# Nanobody substitutions against a bacteriocin immunity protein

Target, bacteriocin immunity protein: MEKKLINEIITDLTDELSKDKDFDEDALSSKVKNAVREIRRDRNYPVSYGEEQIMNDLNNYYSNIRELALYDYNQIGAEGQLAHSENGTSRTWKNRIDCKDGVVAFCR

Starting nanobody, numbered sequentially along the chain: QLQLVESGGGLVQAGGSLRLSCTASGSAHNMGWFRQGPGKEREFVAVISASSGRTYYVDSVKGRFTISRDNAKNTLYLQMNSLKSEDTAVYYCAAARRRSRELDYWGKGTRVTVSS

The predicted pose of the binder on its target:
């Protein structure tokens, strides 16, 4: 179920980010929901797939969804800027497409 | 222009194994396997990331199929074990030349027939 995957990722990222005094859980939740929807769209599932099949498949992309949500969360207030240069702590900042590494579309 | 040539298809009994190969004419980024069964839409089977070597599989083949690649040989493999009749399909190699979710280059396919 889509809510289960979203809640798992929000919990995971909240555990990582909870020490940040500027942590905004509502913003994170929004970015996780958007990341799930973007990866679902990019997979371009056949029209014959039901919601349960799609959600089962999206579980395989947990890491991609997590990384994309984290990337977009960290970009809040930085839209339109070049990538941040934080070599010691951020591996998601090279380029947004890196978060979707290995995500390929179904052929129809 | 990247050219992809599959090989290794054939007739095999259920429970058997086959290894598919795909040779690319040059360096490729992400590479993957798709298949089209009789009267069915083409479906994703597996992909291996050029960047991380991370692999993804459709659920119906998890634990039975293994994707791998040899970058020195520009060759992609699909080891198929515990084959079932529903694995009968034309298997297509696909690749991107650059980082992309779209695999724009495709082989002509190799036929796999699994008999009971």
């Amino acid at each position: 179920m889509e809510k289960k995957l979203i809640n798992e990722i929000i919990t995971d990222l909240t555990d990582e980010l909870s020490k940040d005094k500027d942590f905004d859980e509502d913003a994170l939740s929004s970015k996780v929901k958007n990341a799930v929807r973007e990866i679902r769209r990019d997979r371009n599932y056949p029209v014959s797939y039901g919601e349960e099949q799609i959600m089962n498949d999206l579980n395989n992309y947990y890491s991609n969804i997590r990384e994309l949500a984290l990337y977009d969360y960290n970009q809040i207030g930085a839209e339109g800027q070049l990538a941040h240069s934080e070599n010691g702590t951020s591996r998601t900042w090279k380029n947004r497409i890196d978060c979707k590494d290995g995500v390929v579309a179904f052929c129809r | 222009q990247l050219q992809l040539v599959e090989s290794g298809g054939g007739l095999v009994q259920a429970g058997g194994s086959l290894r598919l190969s795909c040779t690319a004419s040059g360096s490729a980024h992400n590479m993957g396997w798709f298949r089209q069964g009789p009267g069915k839409e083409r479906e994703f089977v597996a992909v291996i990331s050029a960047s991380s070597g991370r692999t993804y599989y459709v659920d119906s083949v998890k634990g039975r199929f293994t994707i791998s690649r040899d970058n020195a040989k520009n060759t992609l493999y699909l080891q198929m074990n515990s084959l079932k009749s529903e694995d009968t399909a034309v298997y297509y190699c696909a690749a991107a030349r650059r980082r992309s979710r779209e695999l724009d280059y495709w082989g002509k396919g190799t036929r796999v027939t699994v008999s009971s």

All structures and outcomes described here are model predictions, not experimental measurements.

## Y56->G/R99->W/L103->V

With Y56->G/R99->W/L103->V, the modelled interface deteriorates relative to the starting design. Binder Y56 lies against target Y61 and G102 and hydrogen-bonds to target N64 and the D101 backbone, whereas glycine only grazes target Y61. Binder W99 still meets target I97 but cannot keep arginine's salt bridge to target D98, and the shorter V103 hardly reaches target V104. Any of these losses could contribute.

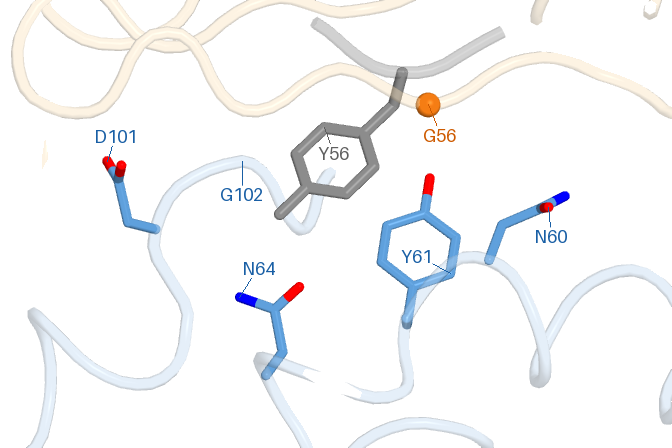
Y56->G near target Y61, N64, D101 and G102, with the old side chain gray, the new one orange and target residues blue. Throughout, dashed lines are the polar contacts of just the one model drawn; the text goes by what most predictions agree on, which may be fewer bonds.

## N30->L/Y56->N

N30->L/Y56->N outperforms the start in silico and becomes the working design. Binder L30 brushes target D101, G102 and V104, while N56 retains only the contact with target Y61. Elsewhere some packing is lost, but binder H29 hydrogen-bonds to target D101, E43 meets target F106, and F44 forms a backbone-to-backbone hydrogen bond with that same residue. These indirect gains may outweigh the missing tyrosine contacts.

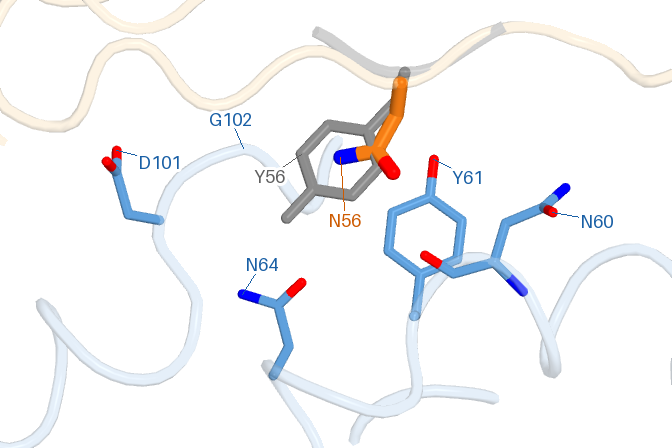
Y56->N beside target N60, Y61, N64, D101 and G102.

## V47->S/R54->L/L103->D

V47->S/R54->L/L103->D is expected to reduce affinity sharply, and no reliable binding pose emerges. In the working design, binder R54 forms a salt bridge with target E67, L103 rests on target V104, and V47 lightly touches target G102. Removing the charge pair while placing a carboxylate beside a hydrophobic valine is plausibly costly.

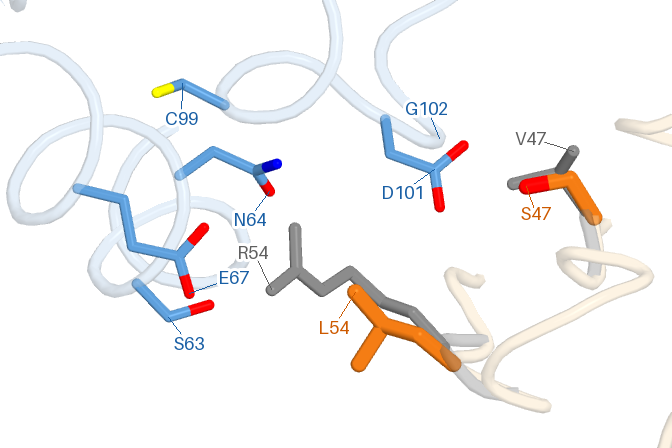
R54->L and V47->S overlaid on the earlier design's pose, near target S63, N64, E67 and G102.

## L30->N/A50->S/N56->Y

The variant L30->N/A50->S/N56->Y underperforms in silico. Binder Y56 recovers contacts with target G102 and N64, and N30 and V47 sit against target V104. Position 50 has no lasting contact either way. However, the binder loses the H29 bond to target D101 and the recent E43 and F44 gains at target F106, suggesting that those matter more here than the restored packing.

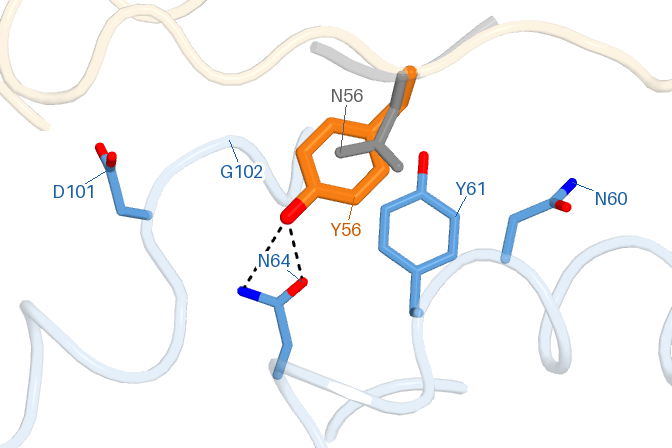
N56->Y shown with target Y61, N64 and G102.

## R101->V/L103->Q

Under R101->V/L103->Q, the modelled interface deteriorates severely, leaving the nanobody's placement uncertain. Binder R101 makes a salt bridge to target D42, lies along target K100 and V103, and hydrogen-bonds to the latter's backbone. Valine would remove the like-charge encounter with target K100, but lacks arginine's reach and polar groups. Glutamine is also probably a poorer partner than leucine for target V104.

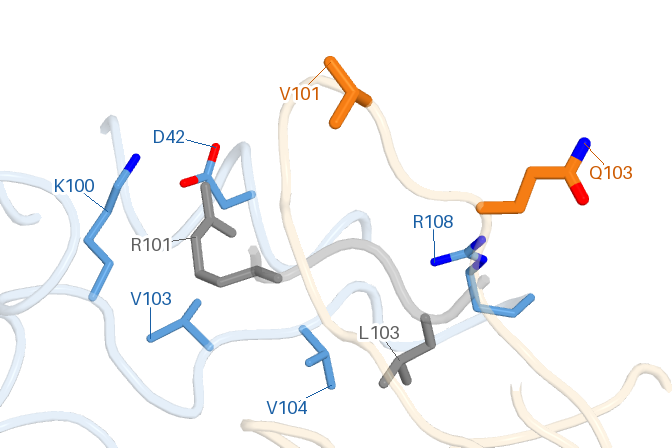
R101->V and L103->Q superimposed on the earlier design's pose, with target D42, K100, V103 and V104.

## R54->K/R98->P/R101->Y

R54->K/R98->P/R101->Y is expected to enhance affinity, and all three substitutions enter the working design. Binder Y101 gives up arginine's partners to lie across target I97, D98 and D101, hydrogen-bonding to D98. A neutral ring with a hydroxyl may suit this partly hydrophobic, partly acidic patch, and it puts no positive charge beside target K100.

Binder K54 trades the salt bridge with target E67 for hydrogen bonds to target S63 and N64, while P98, like the arginine before it, makes no steady contact. Binder R99 loses its salt bridge to target D98. The benefit cannot be assigned to one substitution.

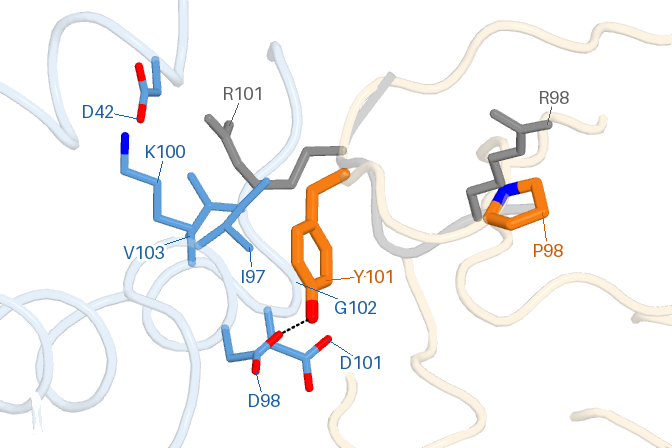
R101->Y and R98->P with target D42, I97, D98, K100 and D101.

## V47->N/S49->H/L103->W

In silico, V47->N/S49->H/L103->W underperforms by a wide margin and yields no trustworthy pose. All three original residues engage the target's C-terminal loop: binder V47 contacts target G102, S49 hydrogen-bonds to target D101, and L103 sits on target V104 while its backbone bonds to target R108. Histidine and tryptophan may crowd this loop, and asparagine would make a hydrophobic contact polar.

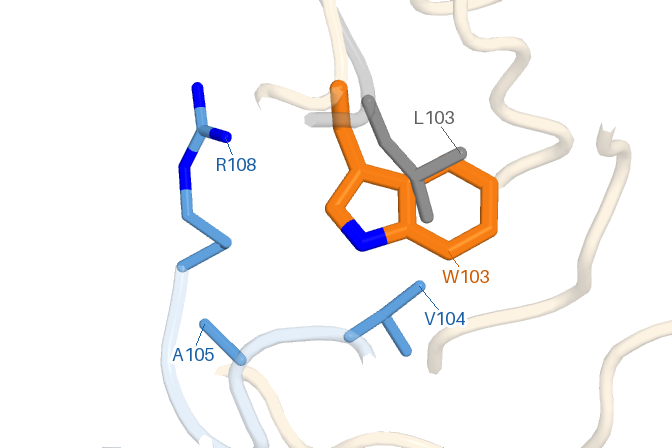
L103->W placed on the earlier design's pose, beside target V104, A105 and R108.

## H29->N/L30->S/K54->R

The modelled interface deteriorates with H29->N/L30->S/K54->R. Binder N29 skims target D101 and S30 gains a hydrogen bond to the target G102 backbone, but R54 keeps only the bond to target N64, losing S63. Binder D59 also loses its bond to target N60, and Y101 its packing against target D101. The additions, which include a salt bridge from binder E102 to target R108, apparently fail to compensate.

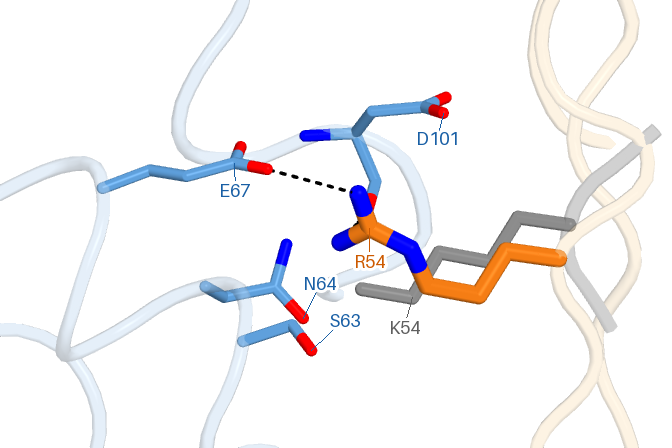
K54->R next to target S63, N64 and E67.

## S52->Y/N56->Y/R99->G

With S52->Y/N56->Y/R99->G, the modelled interface improves, and this variant becomes the working design. Binder Y56 fits against target Y61, N64 and G102 and hydrogen-bonds to target N64 and the D101 backbone. This time tyrosine returns without costing the backbone pairing at target F106, which may explain the different result.

Neither Y52 nor G99 of the binder holds a steady contact. Target D101 exchanges hydrogen bonds with binder S49 and S52 for bonds to the backbone of binder A50 and S51, another possible source of the gain.

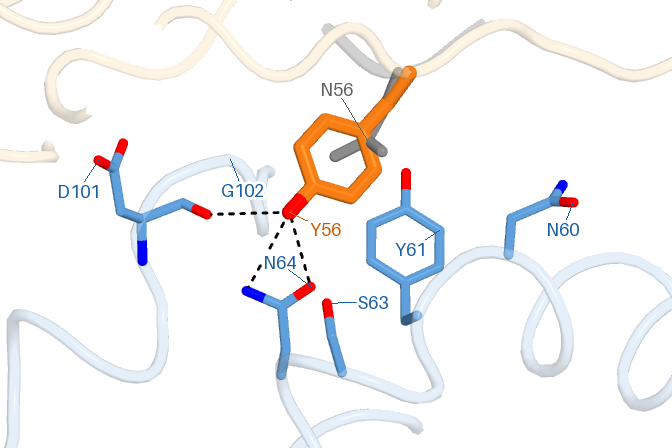
N56->Y among target Y61, N64, D101 and G102.

## S51->K/Y56->A/Y101->N

S51->K/Y56->A/Y101->N is expected to reduce affinity. Binder K51 gains a salt bridge to target D98, but A56 keeps only the contact with target Y61. Binder N101 bonds to the backbone of target I97 and K100 without reproducing tyrosine's packing. The new polar contacts seem insufficient to replace two aromatic rings.

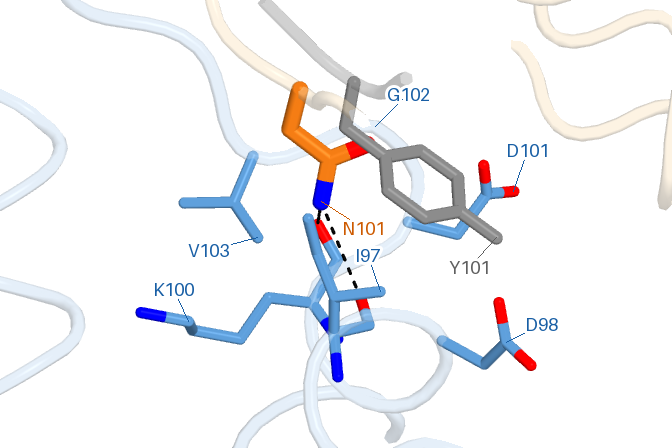
Y101->N near target I97, D98, K100 and D101.

## A50->W/K54->R/G99->R

A50->W/K54->R/G99->R underperforms heavily in silico, with no dependable pose. In the working design, the backbone of binder A50 bonds to target D101 and K54 bonds to target S63, while G99 has no stable partner. Tryptophan's bulk may disturb this closely fitted region. Arginines at 54 and 99 were both accommodated in earlier designs, though in different surroundings.

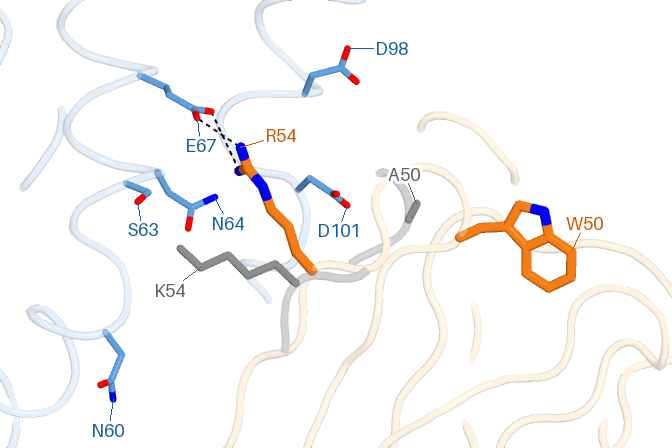
K54->R and A50->W with target S63, N64, E67 and D101.

## S49->R/A50->V/K54->R

A large drop in affinity is expected from S49->R/A50->V/K54->R, for which the complex cannot be modelled with confidence. Binder S49 and A50 are small residues directly against target D101. Although arginine could in principle pair with that aspartate, there may be too little room for it beside a branched valine. A contribution from binder R54 cannot be excluded.

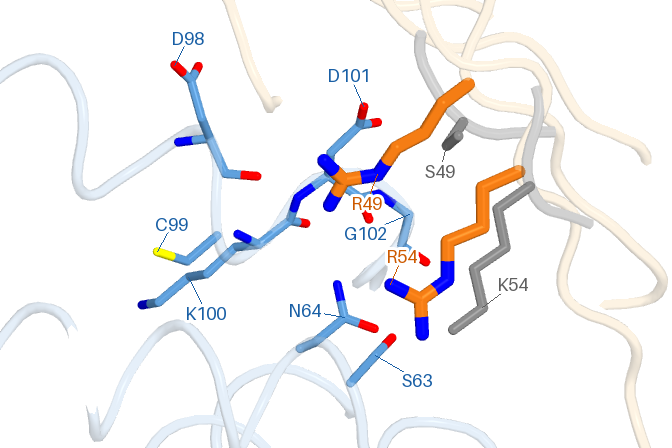
S49->R and K54->R mapped onto the earlier design's pose, near target S63, N64, D98 and D101.

## A28->T/A50->W/K54->R

The modelled interface deteriorates markedly under A28->T/A50->W/K54->R. Binder T28 makes no steady contact, W50 preserves the backbone bond to target D101, and R54 leans on target S63 and forms a salt bridge with target E67. Hydrogen bonds disappear between binder Y56 and the target D101 backbone, and between binder D59 and target N60. These modest changes do not fully explain so large a decline.

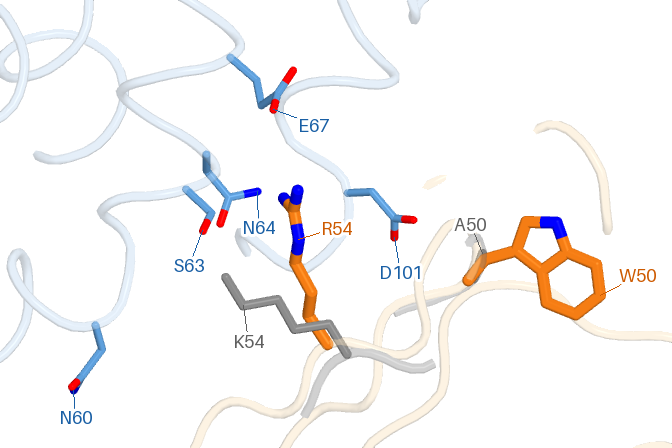
K54->R and A50->W alongside target N60, S63, E67 and D101.

## S49->G/Y56->R/Y101->L

S49->G/Y56->R/Y101->L is expected to reduce affinity greatly, and the pose shifts. Binder G49 only brushes target D101 and G102, although R56 stays engaged with target N60, Y61, N64 and G102. Binder L101 leaves tyrosine's patch for target D42, K100 and V103. Farther away, target R108 loses its packing with binder F34 and its backbone bonds to binder R42, so the new local contacts may come at the expense of holding the target's tail.

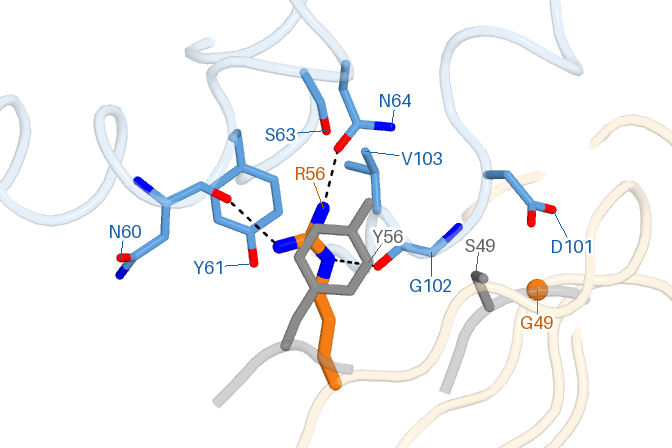
Y56->R and S49->G with target N60, Y61, N64, D101 and G102.

## Y101->D/L103->I

Y101->D/L103->I strongly underperforms the working design in silico. The binder's new aspartate loses tyrosine's contacts with target I97, D98 and D101 and scarcely reaches target V103 and V104. Repulsion from the two target aspartates is a likely factor. Binder I103 keeps the backbone bond to target R108 but loses the packing on target V104, suggesting that shape matters here as well as hydrophobicity.

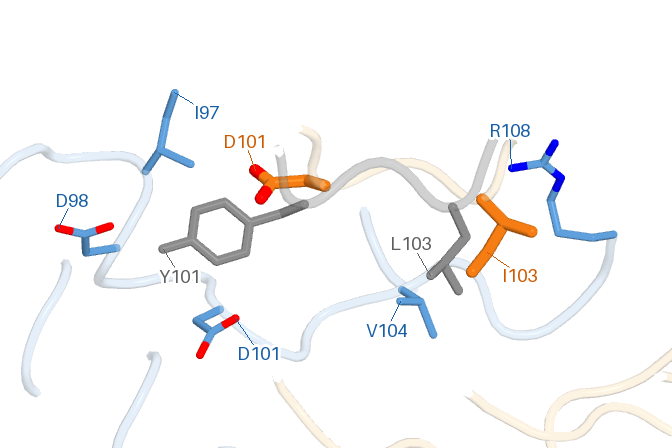
Y101->D and L103->I near target I97, D98, D101, V104 and R108.

## L30->Y/V47->L/Y56->L

With L30->Y/V47->L/Y56->L, the modelled interface deteriorates drastically and no convincing pose remains. Leucine cannot supply the side-chain hydrogen bonding that binder Y56 offers near target N64 and D101. Binder L30 and V47 both lie close to target G102, so enlarging them may also obstruct the loop.

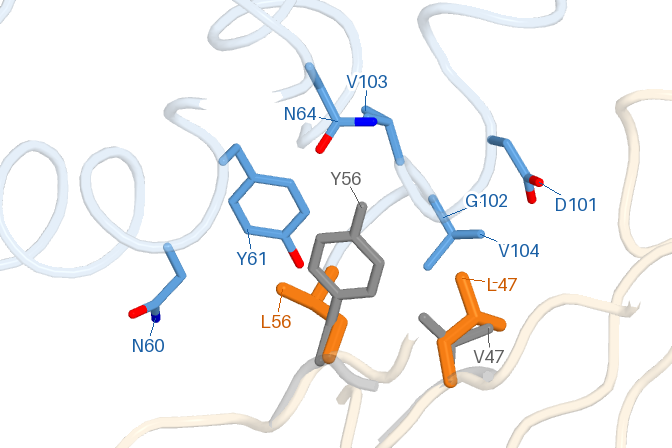
Y56->L and V47->L laid over the earlier design's pose, with target Y61, N64, D101 and G102.

## The resulting design and what the target favors

The best design overall is the working design reached with S52->Y/N56->Y/R99->G. Relative to the start it carries N30->L/S52->Y/R54->K/R98->P/R99->G/R101->Y, with position 56 back at tyrosine. It far outperforms the start in silico, and its interface is predicted with confidence.

Final sequence: QLQLVESGGGLVQAGGSLRLSCTASGSAHLMGWFRQGPGKEREFVAVISASYGKTYYVDSVKGRFTISRDNAKNTLYLQMNSLKSEDTAVYYCAAARPGSYELDYWGKGTRVTVSS

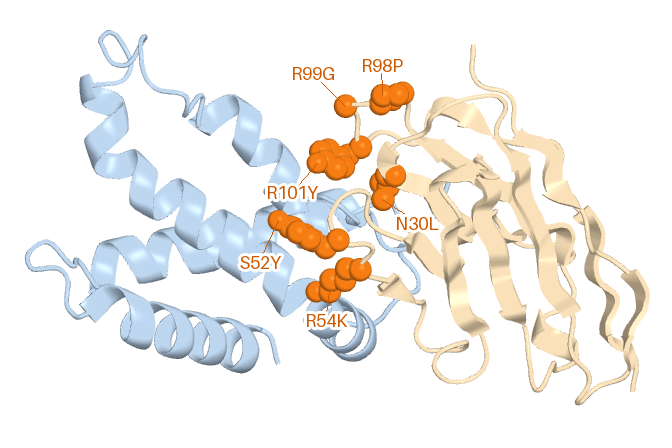
The whole final complex, with the target pale blue, the binder pale orange and side chains that differ from the start as orange spheres.

The predictions favor a binder that follows the target's C-terminal loop from D101 to R108. Binder F44 and R42 pair backbone to backbone with target F106 and R108, respectively. Binder F44, V58 and L103 cover the hydrophobic patch of target V104 and F106, while binder F34 and W106 lie against target R108. Leucine appears preferable at binder position 103 and valine at 47, with small side chains at 49 and 50, where the backbone approaches target D101.

Where the loop meets the target's helices, the predictions favor two binder tyrosines that combine packing with hydrogen bonding: Y101 at target I97 and D98, and Y56 at target Y61 and N64, although asparagine can also serve at 56. Polar binder residues complete the interface, K54 bonding to target S63, and D59 and K62 to target N60.

The predictions disfavor bulk at binder positions 49 and 50, an acidic or smaller residue in place of Y101, and polar or differently shaped replacements for L103. Variants that gain a salt bridge while losing established packing or hydrogen bonds also fare worse. Because every variant combines substitutions, these preferences for individual positions remain inferences.